# A minibinder for a Bacteroidota IS200/IS605 family transposase

Target sequence: MANTYHQLYIQAVFAVKYRRAVLKKEWRPQLLAVIGNLINESNCKTIIVNGVEDHVHCFFGLRPVVAISDLMKSVKAKSSKYINDHALTPQRFEWQTGYGVFSYRQRDVDMIFKYIQNQEAHHRKESFKEEYLKCLKEFQIDYDEQYIFNELE

Starting binder: NKLKEEAKALLAALRAAGKRHGVKVIVAGDGIAEALSDDDDEDPTDGIDPDDEDLEDFIDNLLFMFEILEDIFR

Computed backbone of the complex, before any changes:
Amino acid sequence: MANTYHQLYIQAVFAVKYRRAVLKKEWRPQLLAVIGNLINESNCKTIIVNGVEDHVHCFFGLRPVVAISDLMKSVKAKSSKYINDHALTPQRFEWQTGYGVFSYRQRDVDMIFKYIQNQEAHHRKESFKEEYLKCLKEFQIDYDEQYIFNELE
Amino acid sequence: NKLKEEAKALLAALRAAGKRHGVKVIVAGDGIAEALSDDDDEDPTDGIDPDDEDLEDFIDNLLFMFEILEDIFR
């Protein structure tokens, strides 16, 4: 049986639907605390939860008996209910469908912790998104060439 | 469906990028990733047939994860 705490450091990320910047600084810390508590209540060990106006990063230790899909479904459902029950947004709040998960080794923990800790500095401007889209455009061209080759049906 | 093919390609590319950095990437779109995996078979999953809006949200999530991954390792 493997030592899962040694091998399963999880960063989960999820964004507001349409990337709307509705997670306001005035109440965001309370939301982040709610999310951290939900993770702890699900038999995981929260390391840090942080976010900016349109998305959240959760970093935690995953226990082997916990399915990530069940955890994320519960966290997203209960945190969206918290936001809506308190009417914290001008319209009904929804998270974007889906989520991303990155798994790390213990040697990466300090780097990821610092990355998540400094989120406002990293995600303040859309220029990061534009730079990533430029990189993906080059990758998509490679896939388009492969698709064009297969169109000769 | 063109959006499905784009989502499959982006998902594969994201997983490859994560592997290049020694990071395992797991993407779940409330069943969408599984539906894309079993596209050619009659699969007894939840019977989810994602529409264009669901696929666009999933693609946006994949692009978001690319953004995060590149930001971590730049």

All structures and changes in binding described here are computed predictions, not measurements.

## The binder's third helix

The first mutant changes L to Q at position 69, where the binder's leucine rests against target F102. Predicted affinity is about the same, so the starting design remains the running best. Glutamine keeps the contact in a shifted pose, suggesting that leucine is not essential here.

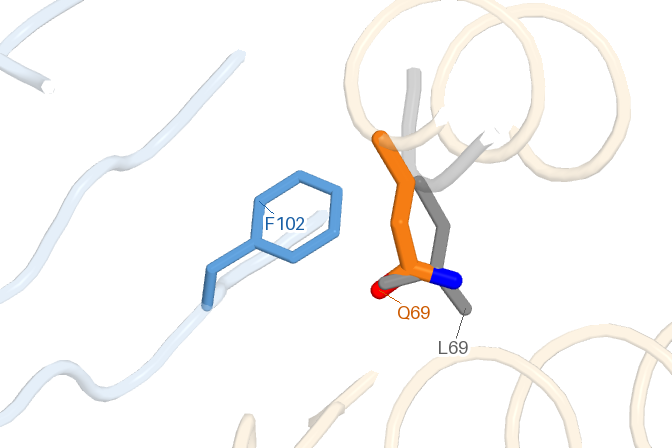
L to Q at position 69 beside target F102, with the old side chain gray, the new one orange and target residues blue. Each close-up shows one of several predicted models, with close polar atoms joined by dashes; a bond that most other predictions lack is treated as absent in the text.

Next comes F to M at position 66, whose ring only grazes target Y132. The modelled interaction gets stronger, and this mutant becomes the running best. The binder shifts, and methionine settles against target C135 and F139. Its flexible chain probably fits this nonpolar patch better than a rigid ring.

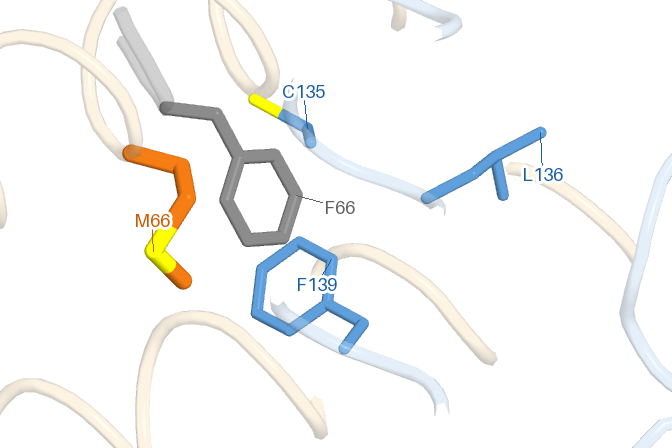
F to M at position 66, with target C135, L136 and F139.

## Around the paired strands

One mutant combines V to L at position 23, a loop residue touching target F102 and Y104, with N to G at position 61, which contacts target Y99 and hydrogen-bonds to the T97 backbone. Predicted binding is far weaker, and both changes are dropped. The binder cannot be placed reliably, so no contacts explain the loss. Leucine might crowd the loop, or glycine might loosen the third helix.

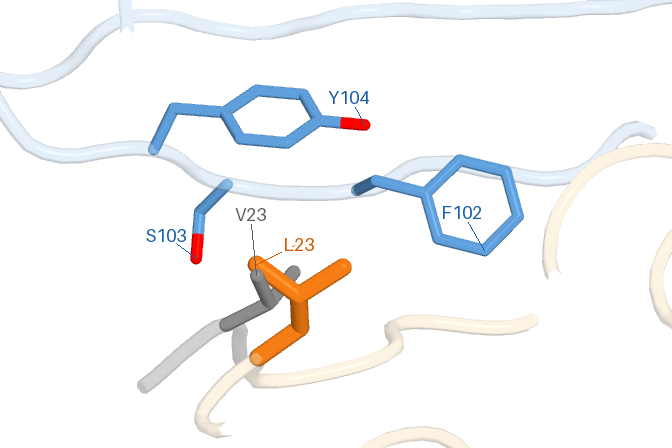
V to L at position 23, with target F102, S103 and Y104.

R to M at position 20 replaces a first-helix residue that forms a salt bridge with target D142, while L to V at position 69 shortens the side chain on target F102. The pair underperforms in silico. Valine still reaches F102, but methionine finds no lasting partner. The lost bridge or valine's lower helix propensity could be responsible.

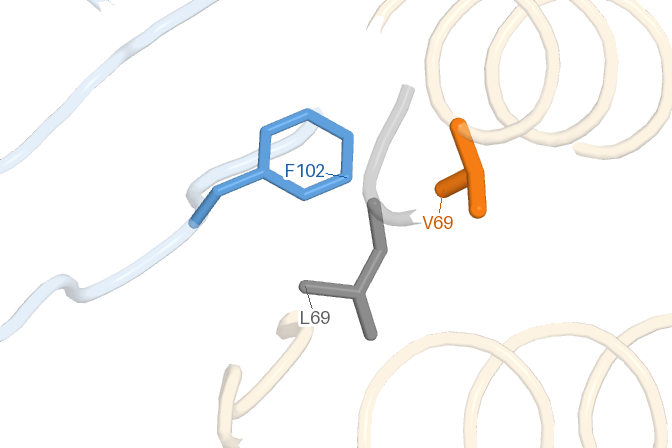
L to V at position 69, beside target F102.

Three changes come together: H to N at position 21, at the fringe of target R105; A to I at position 28, on the strand against target Y99; and D to S at position 71, hydrogen-bonded to target Y115. Predicted affinity is lower. Binder N21 has no stable contact, while I28 and S71 keep their partners and I28 adds a backbone hydrogen bond. The pose shifts and loses contacts with target Y147 and E151, but no single change can be blamed.

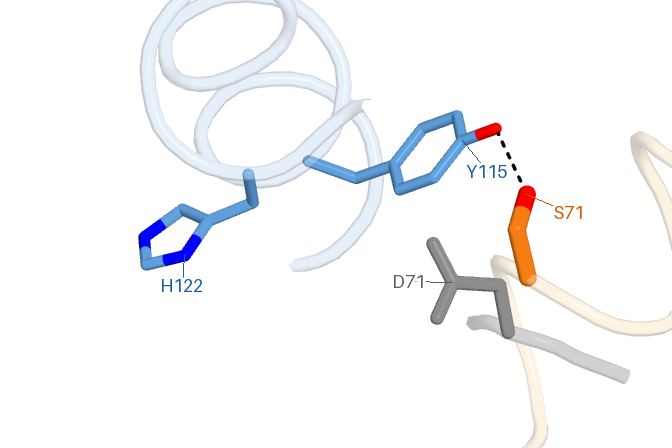
D to S at position 71, with target Y115 and H122.

## The C-terminal turns of the third helix

F to M at position 73 replaces a ring lying against target M111. This change is expected to hurt. Methionine makes no persistent contact, suggesting that the broad aromatic surface matters.

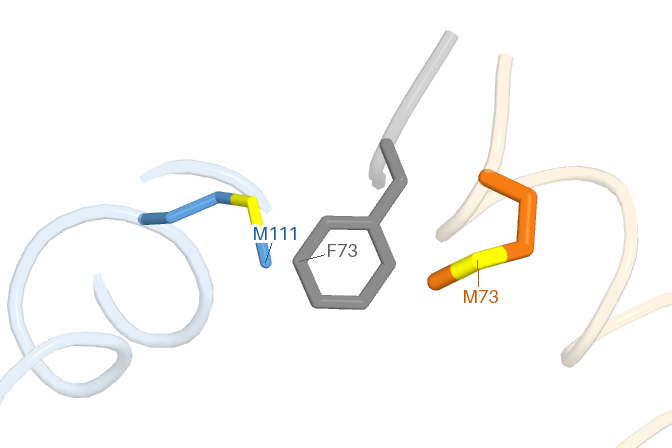
F to M at position 73, beside target M111.

F to L at position 73 offers target M111 a branched side chain in place of the same ring. The modelled interaction gets weaker, so phenylalanine stays. Leucine also loses the contact, and hydrophobicity alone appears insufficient.

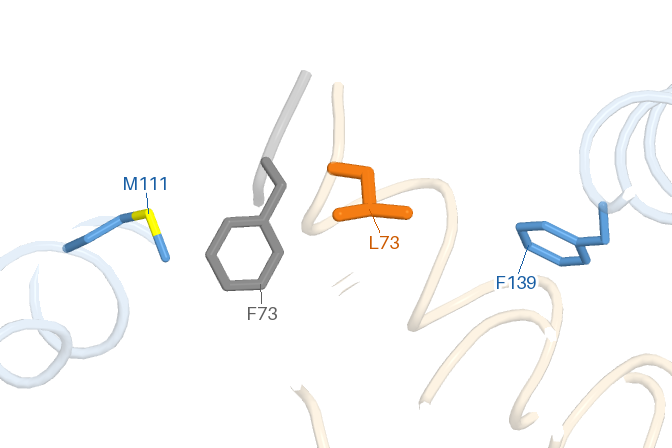
F to L at position 73, with target M111 and F139.

E to S at position 67 removes a negative charge near target E131. Predicted binding is essentially unchanged, and glutamate is retained. Serine only brushes target R124. Any repulsion it relieves may be small, or offset by contacts lost elsewhere.

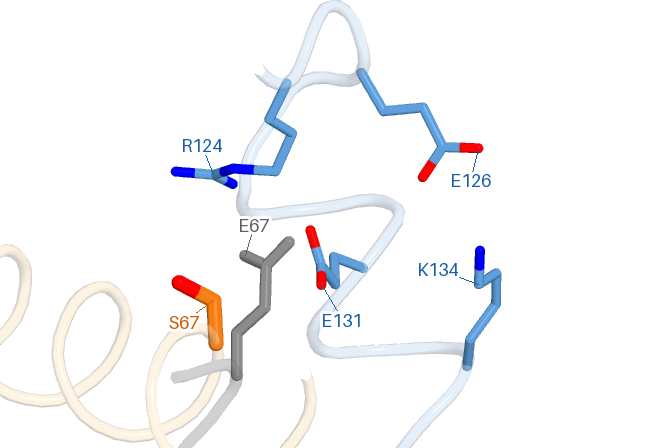
E to S at position 67, with target R124, E126, E131 and K134.

The next mutant pairs A to E at position 33, a second-helix site with no regular target partner, and F to L at position 64, which touches target H55. It outperforms the running best in silico, and both changes are carried forward. Binder E33 stays unengaged, while L64 meets target V13 as well as H55 in a shifted pose. Leucine plausibly fits this site better, though its effect is not isolated.

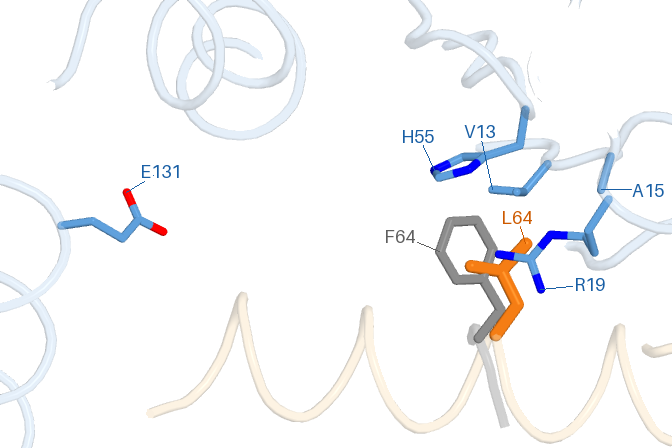
F to L at position 64, with target V13, A15, R19, H55 and E131.

L to E at position 64 then puts a charge beside target V13 and H55. Predicted affinity is lower, and leucine stays. Glutamate forms a salt bridge with target R19 and a hydrogen bond with H55, but loses V13. These polar bonds probably fail to repay the cost of stripping water from a carboxylate and giving up nonpolar contact.

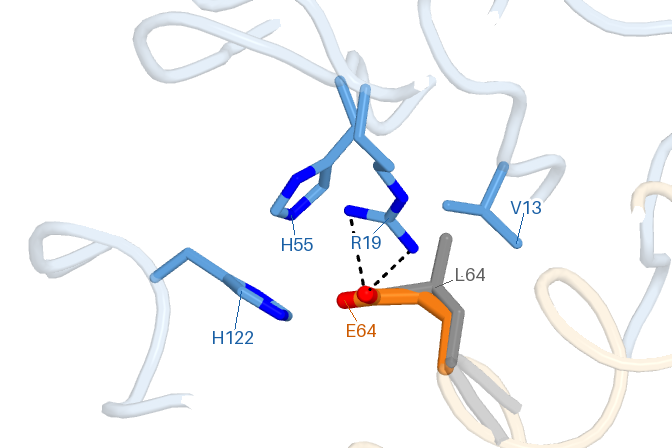
L to E at position 64, with target V13, R19, H55 and H122.

## Strand and helix along the target's sheet

I to L at position 26 alters a strand residue paired with target V101. With it come D to Q at position 57, which contacts target K17, Q96 and T97, and I to V at position 68, nestled among target V13, H57, F102 and Y115. The mutant performs about equally in silico and is not kept. Binder L26 preserves the pairing, Q57 loses the K17 salt bridge, and V68 reaches only F102 and Y115. The contacts do not explain why these losses are tolerated.

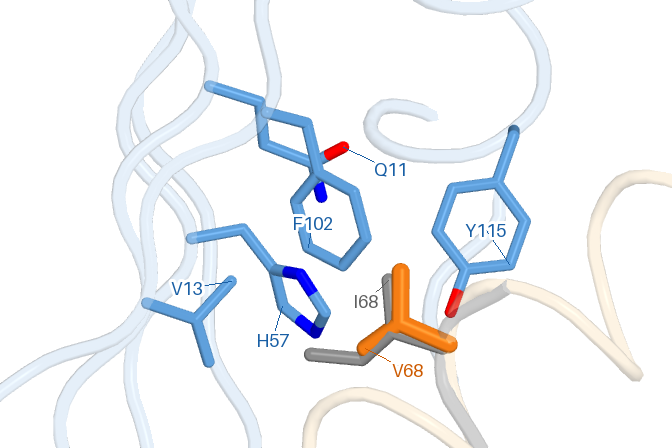
I to V at position 68, with target Q11, V13, H57, F102 and Y115.

A to L at position 28 and L to F at position 69 enlarge side chains facing target Y99 and F102, respectively. Together they are expected to hurt. Both keep their partners, leaving the cause unclear. Since both mutants with a larger residue 28 underperform, room beside Y99 may be limited.

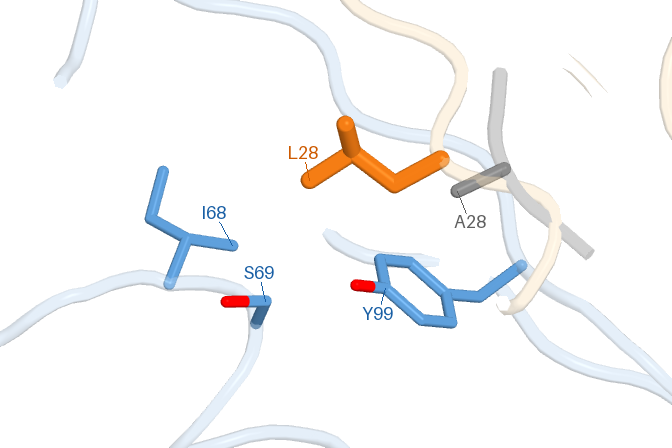
A to L at position 28, with target I68, S69 and Y99.

D to E at position 60 lengthens a residue bonded to target R19 and Q96, while I to A at position 72 trims one lying against target M111, I112 and Y115. Predicted binding is weaker. Glutamate keeps its Q96 hydrogen bond and touches target F128 but loses the R19 salt bridge, and alanine reaches only Y115. Either loss could account for the decline.

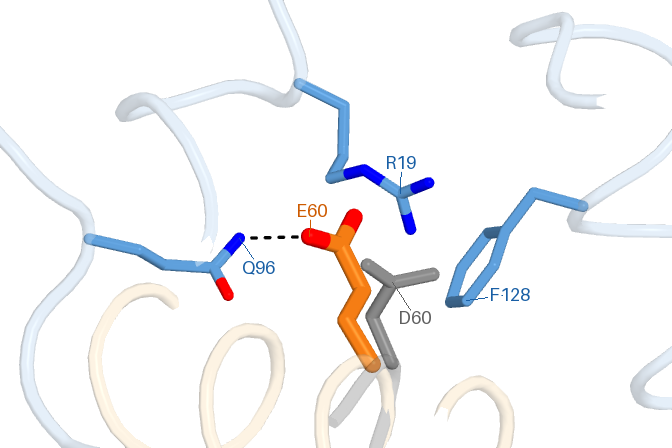
D to E at position 60, with target R19, Q96 and F128.

Another mutant combines G to A at position 29, in a loop skimming target T97 and G98; L to Y at position 69, against target F102; and D to P at position 71, against target Y115. Predicted affinity holds roughly level, and the running best stands. Alanine lightly contacts target G98 and Y99, while the other two keep their partners. Proline usually strains a helix, but new contacts from binder L3 to target Y132 and Y147 may compensate.

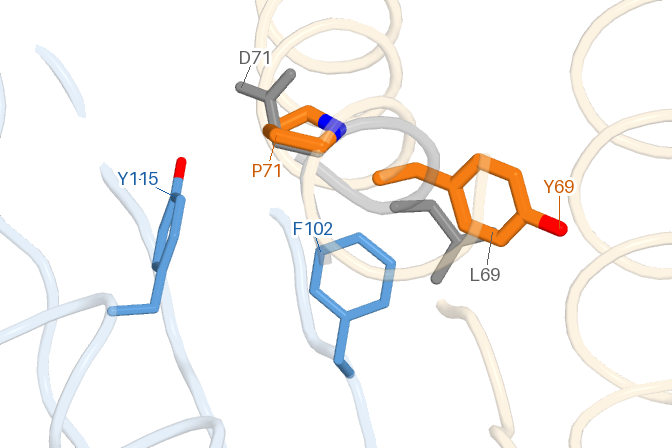
D to P at position 71 and L to Y at position 69, with target F102 and Y115.

N to D at position 61 replaces an amide that touches target Y99 and bonds to the T97 backbone. The modelled interaction is about as strong as before, so asparagine remains. Aspartate hydrogen-bonds to target Q96 instead, perhaps an even exchange.

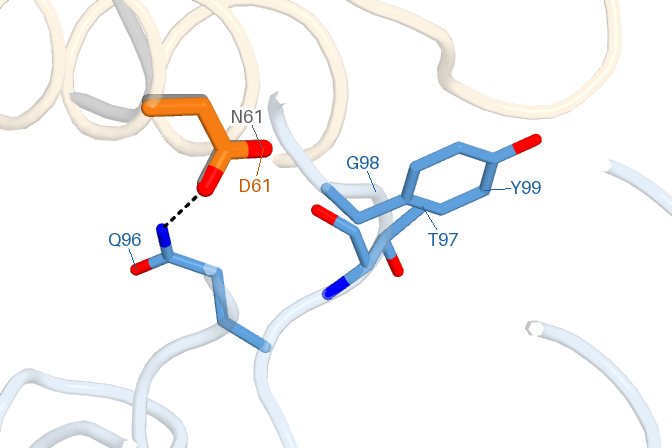
N to D at position 61, with target Q96, T97, G98 and Y99.

I to V at position 26, against target V101, is joined by two loop changes: G to P at position 29, near target T97 and G98, and D to S at position 51, which has no consistent target contact. Predicted affinity is higher, making this the running best. Valine keeps the backbone bond to V101 without the side-chain contact, proline remains peripheral, and serine stays unengaged. The contacts do not explain the gain, although proline may stiffen the loop in a useful shape.

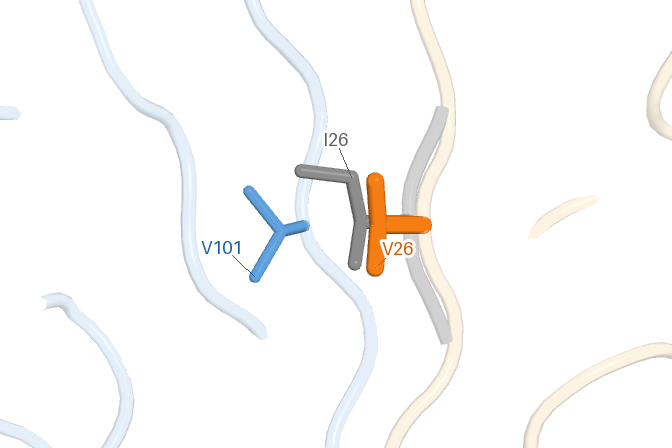
I to V at position 26, beside target V101.

## The whole interface

This mutant is the best overall, with far stronger predicted binding than the starting design. Its new residues are V26, P29, E33, S51, L64 and M66.

Final binder: NKLKEEAKALLAALRAAGKRHGVKVVVAPDGIEEALSDDDDEDPTDGIDPSDEDLEDFIDNLLLMMEILEDIFR

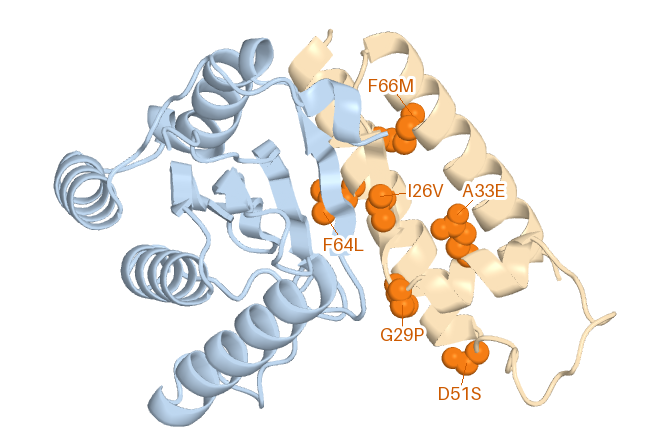
The final complex, with the target pale blue, the binder pale orange and side chains that differ from the start as orange spheres.

The predictions favor a binder strand whose backbone at positions 24, 26 and 28 pairs with target S103, V101 and Y99, with V23 and V25 against target F102. Alongside it, they favor a nonpolar helix face: L64 on target V13 and H55, M65 and I68 around target F102, I72 among target M111, I112 and Y115, and an aromatic ring at 73. Flexible methionine is preferred to phenylalanine at 66, whereas position 69 tolerates glutamine. At the polar edge, the binder's acidic E53 and D60 meet target K17 and R19, and position 61 supplies a hydrogen-bonding side chain.

The predictions disfavor a negative charge at binder position 64 and aliphatic replacements at 73. More tentatively, because these changes occur only in combinations, they argue against extra bulk at 23 or 28, glycine at 61, alanine at 72, and replacing R20 or D60.